# Substitutions in a nanobody designed against a death-on-curing toxin

The target was a type II toxin-antitoxin system death-on-curing family toxin from an Acidobacteriota bacterium.

Target sequence: MAEFSYVTVAEAMEMHRLLIDEFGGMHGLRDRGLLEAAIYRPQNGYYDDLIHEAAALMESMAKNHAFLDGNKRISFAVTDTFLRLNGQYLEVEPLTAHQFITNAIGKREFRVRQIREWLSGIAQPVRE

Starting nanobody, numbered sequentially along the chain: EVQLVESGGGLVQAGGSLRLSCAASGRTSSINAMGWFRQAPGKERTFVARIEWRSGTTYYADSVKGRFTISRDNAKNTVYLQMNSLKPEDTAIYYCAAYTVLSEFILIYYWGQGTQVTVSS

Modelled complex:
Amino acid sequence: MAEFSYVTVAEAMEMHRLLIDEFGGMHGLRDRGLLEAAIYRPQNGYYDDLIHEAAALMESMAKNHAFLDGNKRISFAVTDTFLRLNGQYLEVEPLTAHQFITNAIGKREFRVRQIREWLSGIAQPVRE
Amino acid sequence: EVQLVESGGGLVQAGGSLRLSCAASGRTSSINAMGWFRQAPGKERTFVARIEWRSGTTYYADSVKGRFTISRDNAKNTVYLQMNSLKPEDTAIYYCAAYTVLSEFILIYYWGQGTQVTVSS
């Protein structure tokens, strides 16, 4: 069934806590159901490949607003972690990633298709 | 790469204690935190405890506060979980995790293979 390894709700919550602890912001989960919806979206069978699933995950993690703060930050981190669990990673400067997400949301272009195109351009295989 | 090896699991009666250990090897200098998750039969992994590597600050799931203590030995790159007043609902596979935070967007997990803890009534 699922060929990929997925980030769990518990992992995403712990990742968010760690990122807020390190870089500031407000702790807290606004809505567990919105987090669950985002985390499980890639697993619904609708998406074609790993990068397509990653794009769906990133869109929902950023837009569902499951956390009180840091939703853009966690959306990238969870997506990168998902890719790393499956042999890839996102090679991009943190500021560049922030600018892409912010600009795309502001222009109403932060959607699965556009995110998929962006991720395809920056995803790299993990080397051992 | 970071490899994690858990030990200390086993069978214990309710009310008893166990001490889990997790030794990290490989590129351990970049570890920001280590911790434990557990997975009960038929459930997703859930958070148990975490310790920040430099500060020693600890965090616990509500279900284990007051009964479990996480600690570290920086010289051995080892984290410990002292589990006291064990209950049957603590039965699970306990997984060690190590976290490397590279930037505000990049966090890498490493996982151990898990150690079984069974608490009989």

Every structure and binding outcome here came from computation rather than experiment.

1. Against the starting design, the first baseline, Arg54Asn with Phe105Glu likely lost on binding. In the binder, Arg54 of CDR2 had only grazed target Glu22, while Phe105 of CDR3 had rested against target Arg73, Phe76, Pro94 and His98. The variant could not be placed reliably on the target. A carboxylate may have suited that partly nonpolar patch poorly, but the effects of the two substitutions could not be separated.

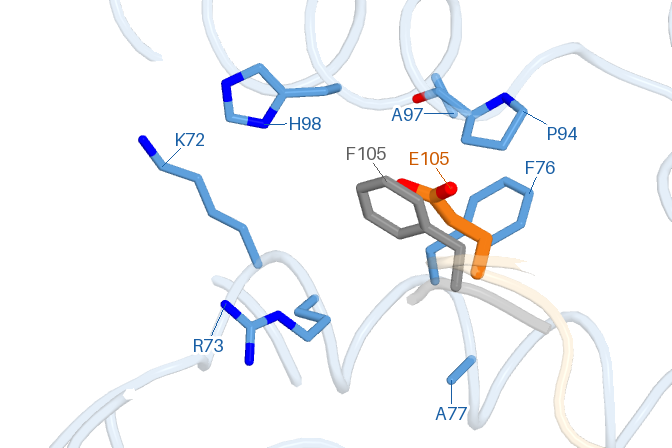
Phe105Glu is overlaid on the earlier pose, with the old side chain in gray, the new one in orange, and target residues including Arg73, Phe76 and His98 in blue. The close-ups each come from a single predicted structure, whose polar contacts are dashed; the discussion ignores those that don't recur across predictions.

2. With Arg50Trp and Phe105Leu introduced, binding was predicted to weaken. Arg50, in CDR2, had formed salt bridges with target Glu14 and Asp21 and leaned on Leu18, although it also lay near the like charge of target Arg17. Tryptophan put a bulky neutral ring among these charges, while leucine kept position 105 nonpolar but removed its ring. No dependable complex emerged to show which mattered.

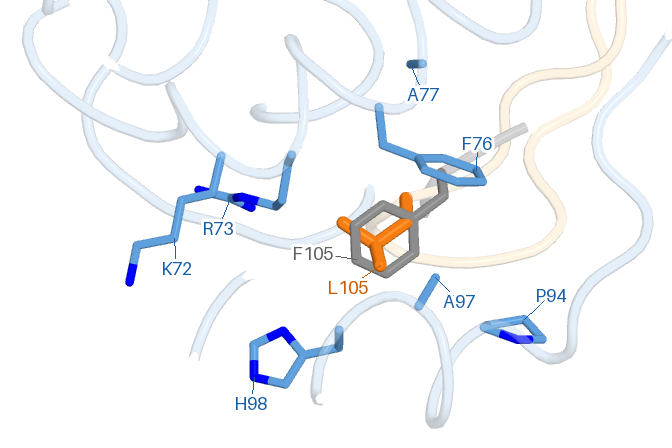
Phe105Leu is shown beside target Arg73, Phe76, Pro94 and His98.

3. The predicted effect of Arg50Lys on binding was negative. Lysine retained the positive charge near target Glu14, Arg17 and Asp21, yet the binding mode became uncertain. Its shorter side chain may have kept the repulsion from Arg17 while pairing less well with the acids. Conserving charge was not enough to conserve the modelled interaction.

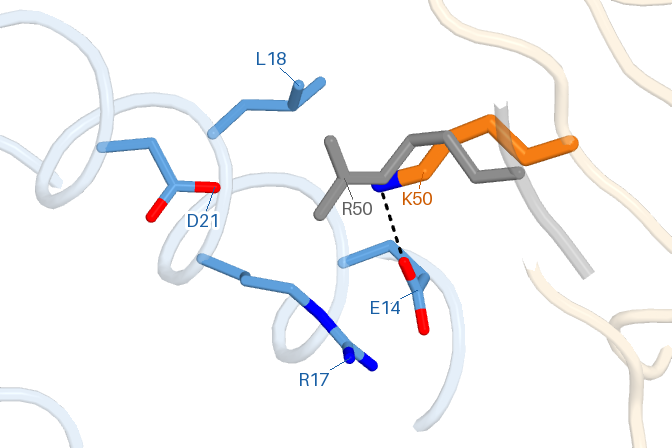
Arg50Lys is shown with target Glu14, Arg17, Leu18 and Asp21.

4. Once Ser103His and Phe105Glu were introduced, the modelled interaction weakened. Ser103, in CDR3, had made only glancing contact with target Leu19, Phe23 and Pro94, and the new contacts could not be established. Glutamate at position 105 had now appeared in two losing variants, but never alone, so the bulk of histidine remained a possible cause.

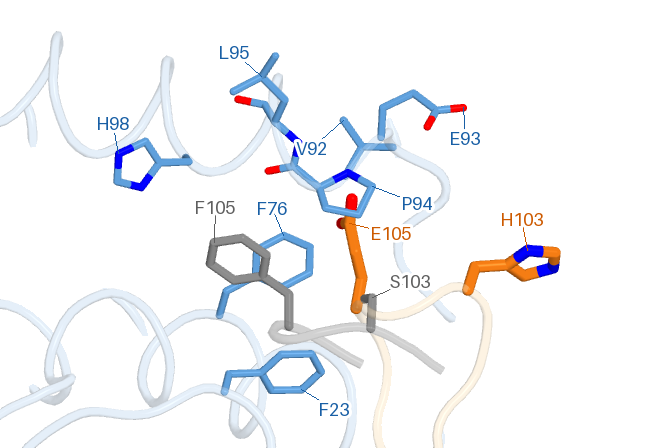
Phe105Glu and Ser103His are overlaid on the earlier pose near target Phe23, Phe76, Pro94 and His98.

5. Carrying Ser103Leu, the binder was expected to bind the target less readily. Leucine seemed chemically suited to nonpolar target Leu19, Phe23 and Pro94, but the variant found no convincing placement. The loop may have needed a small or polar residue here, though the light contacts of serine did not explain the loss.

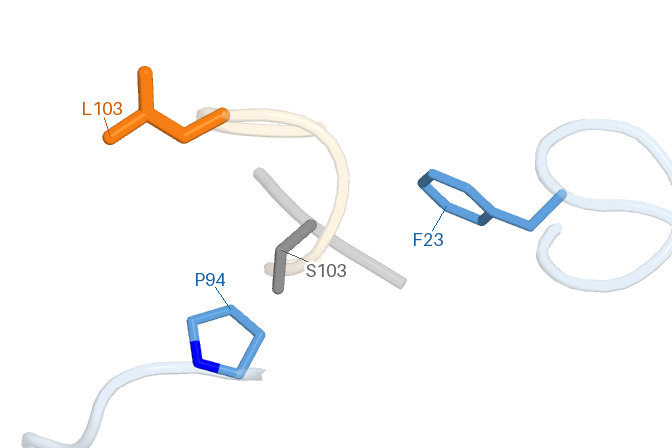
Ser103Leu is overlaid on the earlier pose beside target Phe23 and Pro94.

6. Against the baseline, Arg50Lys with Val101Ile likely lost on binding. Val101, in CDR3, had sat against target Phe23, and isoleucine enlarged it by one carbon. The complex was again poorly defined. Because Arg50Lys had already lost alone, the result showed only that isoleucine did not rescue it.

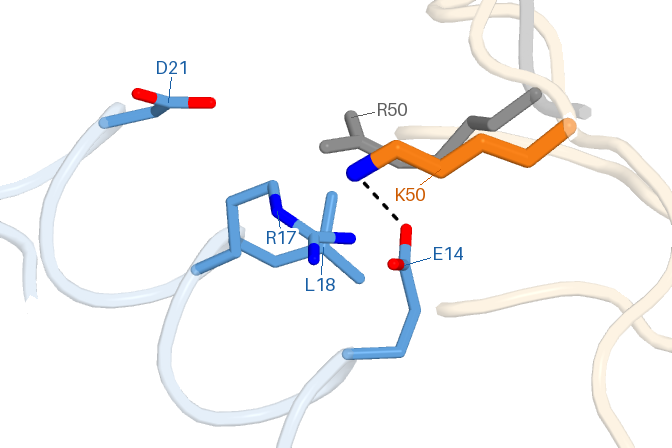
Arg50Lys is shown facing target Glu14, Arg17, Leu18 and Asp21.

7. With Tyr99Asn, Ser103Thr and Ile108Val introduced into CDR3, binding was predicted to weaken. Tyr99 had covered target Glu14 and Leu18, and binder Ile108 had lain along target Arg84. Shrinking both plausibly cost packing, while threonine added a branch at position 103. With no trustworthy structure, the loss could not be assigned, and the starting design remained the baseline.

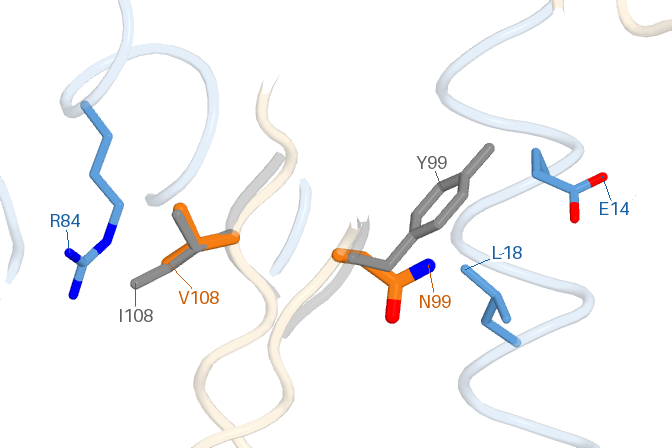
Ile108Val and Tyr99Asn are overlaid on the earlier pose near target Glu14, Leu18 and Arg84.

8. The predicted effect of Arg50Asn with Tyr109Leu was strongly positive, and this variant became the baseline. Asn50 gave up the arginine's salt bridges and merely brushed target Glu14. In CDR3, Tyr109 had hydrogen-bonded to the backbone of target Glu11 and touched Met15 and Thr81, whereas Leu109 held no consistent contact. The gains lay elsewhere: binder Asn32 and Ala33 closed onto target Leu18, and binder Glu52 onto target Asp21. Smaller side chains may have allowed a closer fit, and relief of the repulsion from target Arg17 may have helped, but neither substitution was tested alone.

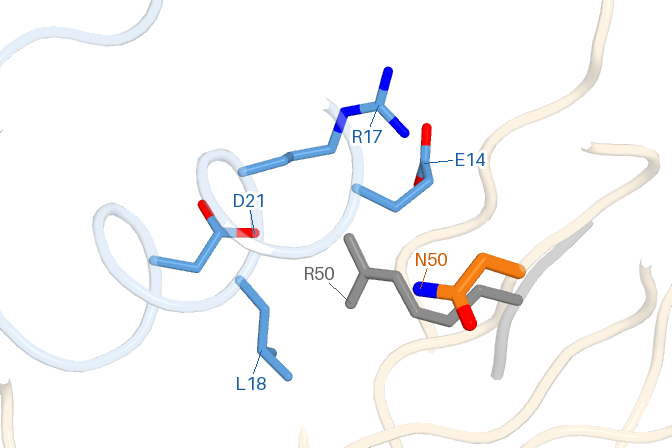
Arg50Asn is shown with target Glu14, Arg17, Leu18 and Asp21.

9. Once Tyr99Gln was introduced, the modelled interaction weakened sharply. The tyrosine had rested on target Leu18, and with glutamine no reliable arrangement was found. A flexible polar side chain probably could not replace an aromatic ring over this nonpolar helix surface, a reading consistent with the earlier loss involving Tyr99Asn.

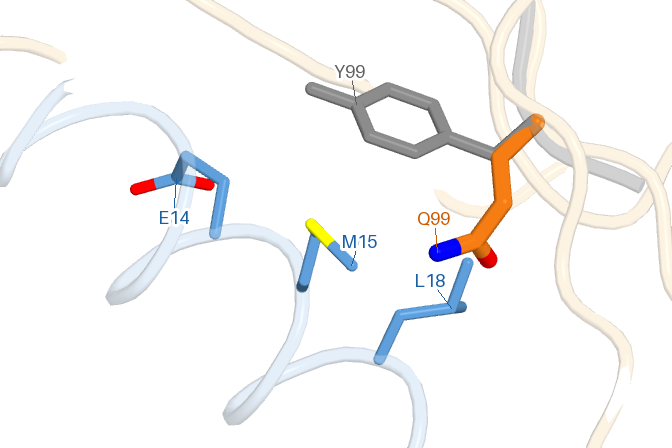
Tyr99Gln is overlaid on the earlier pose near target Glu14, Met15 and Leu18.

10. Carrying Phe105Gly, the binder was expected to bind far more readily, and the substitution was kept. The ring's packing against target Arg73, Phe76 and His98 gave way to faint contact with Leu19, Phe23 and Arg73, and the binder shifted. Its Arg45 gained a hydrogen bond to the backbone of target Tyr6. Its Glu52 and Tyr59 traded contacts with target Asp21 for a salt bridge and a hydrogen bond, respectively, with target Arg17, while its Asn32 left target Leu18. Glycine's small size or backbone freedom probably permitted a better overall seating, even at the cost of a well-packed ring.

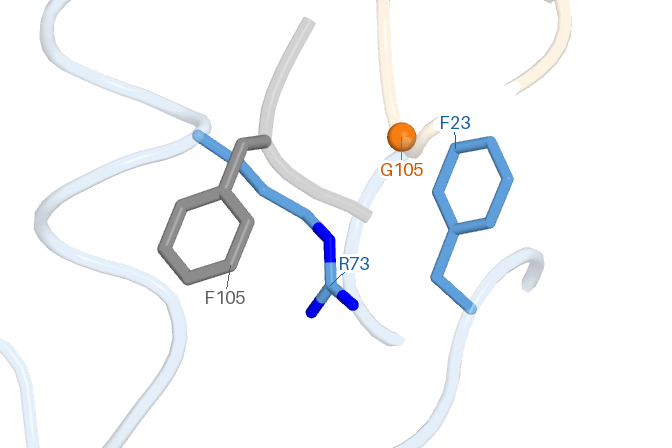
Phe105Gly is shown near target Phe23 and Arg73, with the old binder overlaid on the new pose.

11. Against the baseline, Glu52Ser likely tied on binding and was not kept. Glu52, in CDR2, had paired with target Arg17 and touched Leu18, but also lay close to the like charge of target Asp21. Serine made no lasting contact, so the lost attraction and the relieved repulsion may have roughly cancelled.

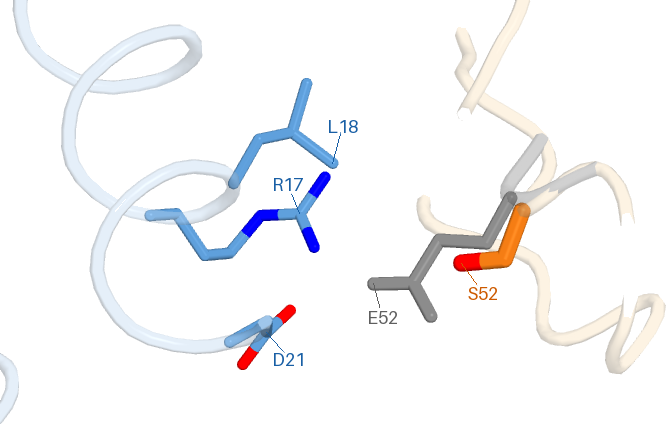
Glu52Ser is shown with target Arg17, Leu18 and Asp21.

12. With Asn32Asp, Tyr59Phe and Gly105Arg introduced, binding was predicted to weaken greatly. Asn32, in CDR1, had hydrogen-bonded to target Glu22, which aspartate would tend to repel. Phenylalanine lacked the hydroxyl of Tyr59, the CDR2 residue that had bonded to target Arg17. Arginine restored bulk at position 105 and brought positive charge toward target Arg73. Any of these could have contributed, and the complex was too uncertain to distinguish them.

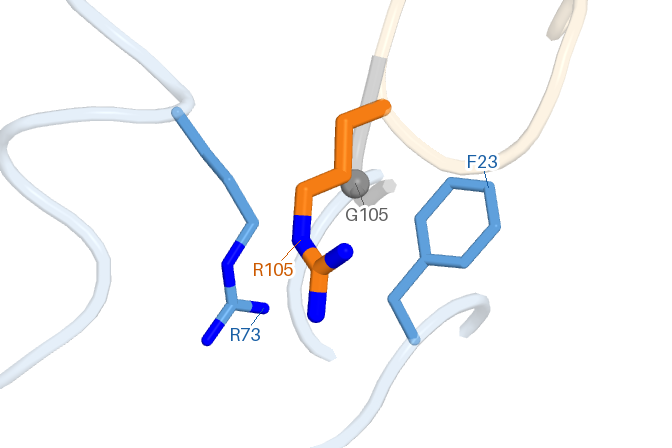
Gly105Arg is shown beside target Phe23 and Arg73.

13. The computed effect of Asn32Asp, Asn50Arg and Leu107Tyr on binding was strongly negative. Aspartate again replaced a partner of target Glu22, and arginine returned a long cation to the vicinity of target Arg17. Leu107, in CDR3, had nestled among target Met15, Leu19 and Ala77, where tyrosine may have been too large or too polar. No credible binding mode emerged, and the blame could not be divided.

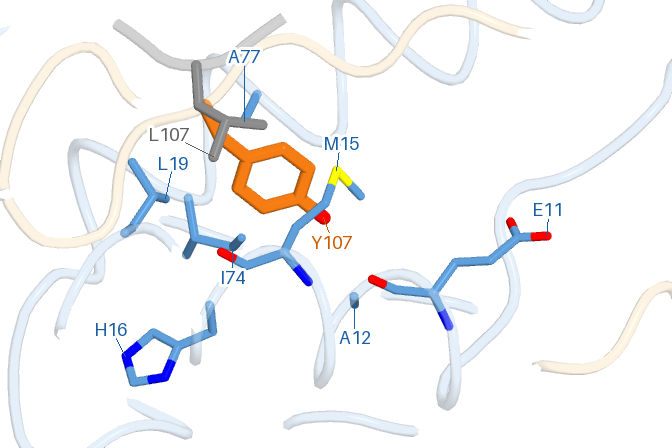
Leu107Tyr is overlaid on the earlier pose among target Met15, Leu19, Ile74 and Ala77.

14. Once Asn32Met, Val101Lys and Ile106Phe were introduced, the modelled interaction strengthened, giving a new baseline. Met32 exchanged a hydrogen bond to target Glu22 for packing against Leu18 and Glu22. Lys101 preserved valine's contacts with target Glu22 and Phe23 and added a salt bridge to Glu22. In CDR3, Ile106 had touched target Phe76 and Pro94, and phenylalanine extended that reach to Arg73, Ala97, His98 and Ile101. Binder Glu104 also met target His98, while binder Tyr59 lost its hydrogen bond to target Arg17. Each substitution looked complementary, but the gain belonged to the set.

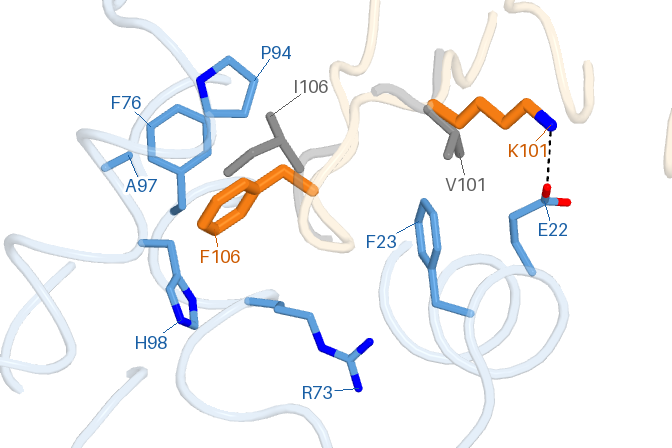
Ile106Phe and Val101Lys are shown with target Glu22, Phe23, Phe76, Pro94 and His98.

15. Carrying Asn50His and Phe106Asn, the binder was expected to bind far less readily, and neither substitution was kept. His50 retained a hydrogen bond to target Glu14 and added one to Arg17. Asn106 touched target Phe76, Ala77 and Pro94 but no longer reached Arg73, Ala97, His98 or Ile101. Elsewhere, binder Tyr59, Gly105 and Leu107 gained contacts, while binder Phe37, Glu52 and Glu104 lost some. The new hydrogen bonds probably could not repay the lost aromatic packing, although histidine may have carried its own cost.

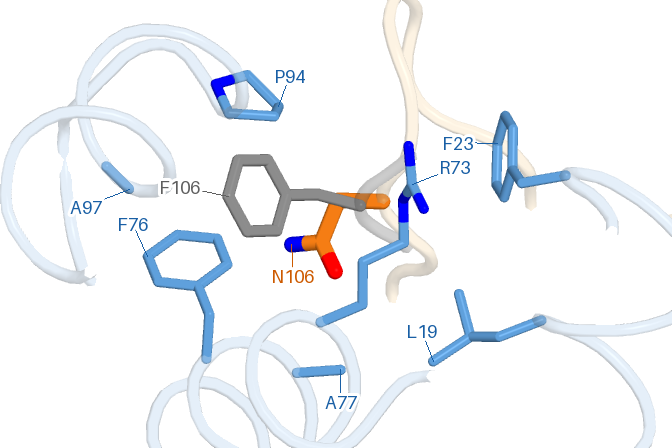
Phe106Asn is shown among target Arg73, Phe76, Ala77, Pro94 and Ala97.

The best design was variant 14, which carried Asn32Met, Arg50Asn, Val101Lys, Phe105Gly, Ile106Phe and Tyr109Leu. It was predicted to bind far better than the starting design, with a confidently modelled interface.

Final sequence: EVQLVESGGGLVQAGGSLRLSCAASGRTSSIMAMGWFRQAPGKERTFVANIEWRSGTTYYADSVKGRFTISRDNAKNTVYLQMNSLKPEDTAIYYCAAYTKLSEGFLILYWGQGTQVTVSS

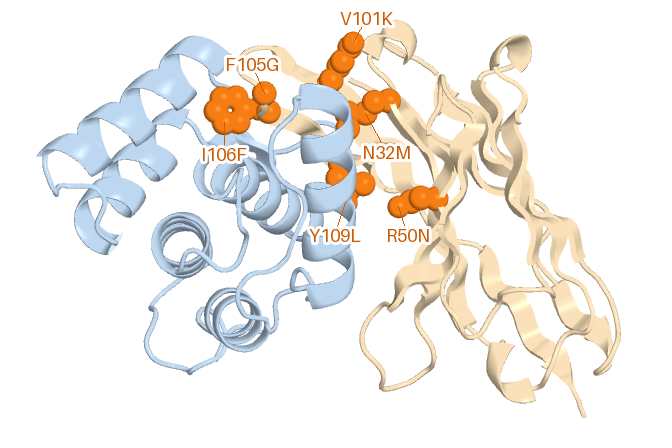
The final complex is shown with the target in pale blue, the binder in pale orange, and the side chains that differ from the start as orange spheres.

The predictions favored a binder that covered the target's nonpolar helix surfaces, chiefly with CDR3. They placed an aromatic ring at binder position 99 over target Met15 and Leu18, and another at 106 against target Phe76, Pro94 and His98. Leucine at 107 met target Met15, Leu19 and Ala77, and leucine at 109 ultimately settled against target Met15 and Thr81. Methionine at 32 and lysine at 101 suited the region of target Leu18, Glu22 and Phe23. Polar contacts ran from binder Arg45 to target Tyr6 and Glu11, from binder Asn50 to target Glu14, and from binder Tyr59 to target Asp21.

Single substitutions gave the clearest support to tyrosine at binder position 99, serine at 103 and glycine at 105, while position 52 tolerated the loss of its charge. The predictions disfavored polar amides at 99, leucine at 103 and lysine at 50. Less certainly, because the substitutions came in groups, they argued against an acid at 32, bulk at 50, large or charged residues at 105, a small polar residue at 106 and tyrosine at 107.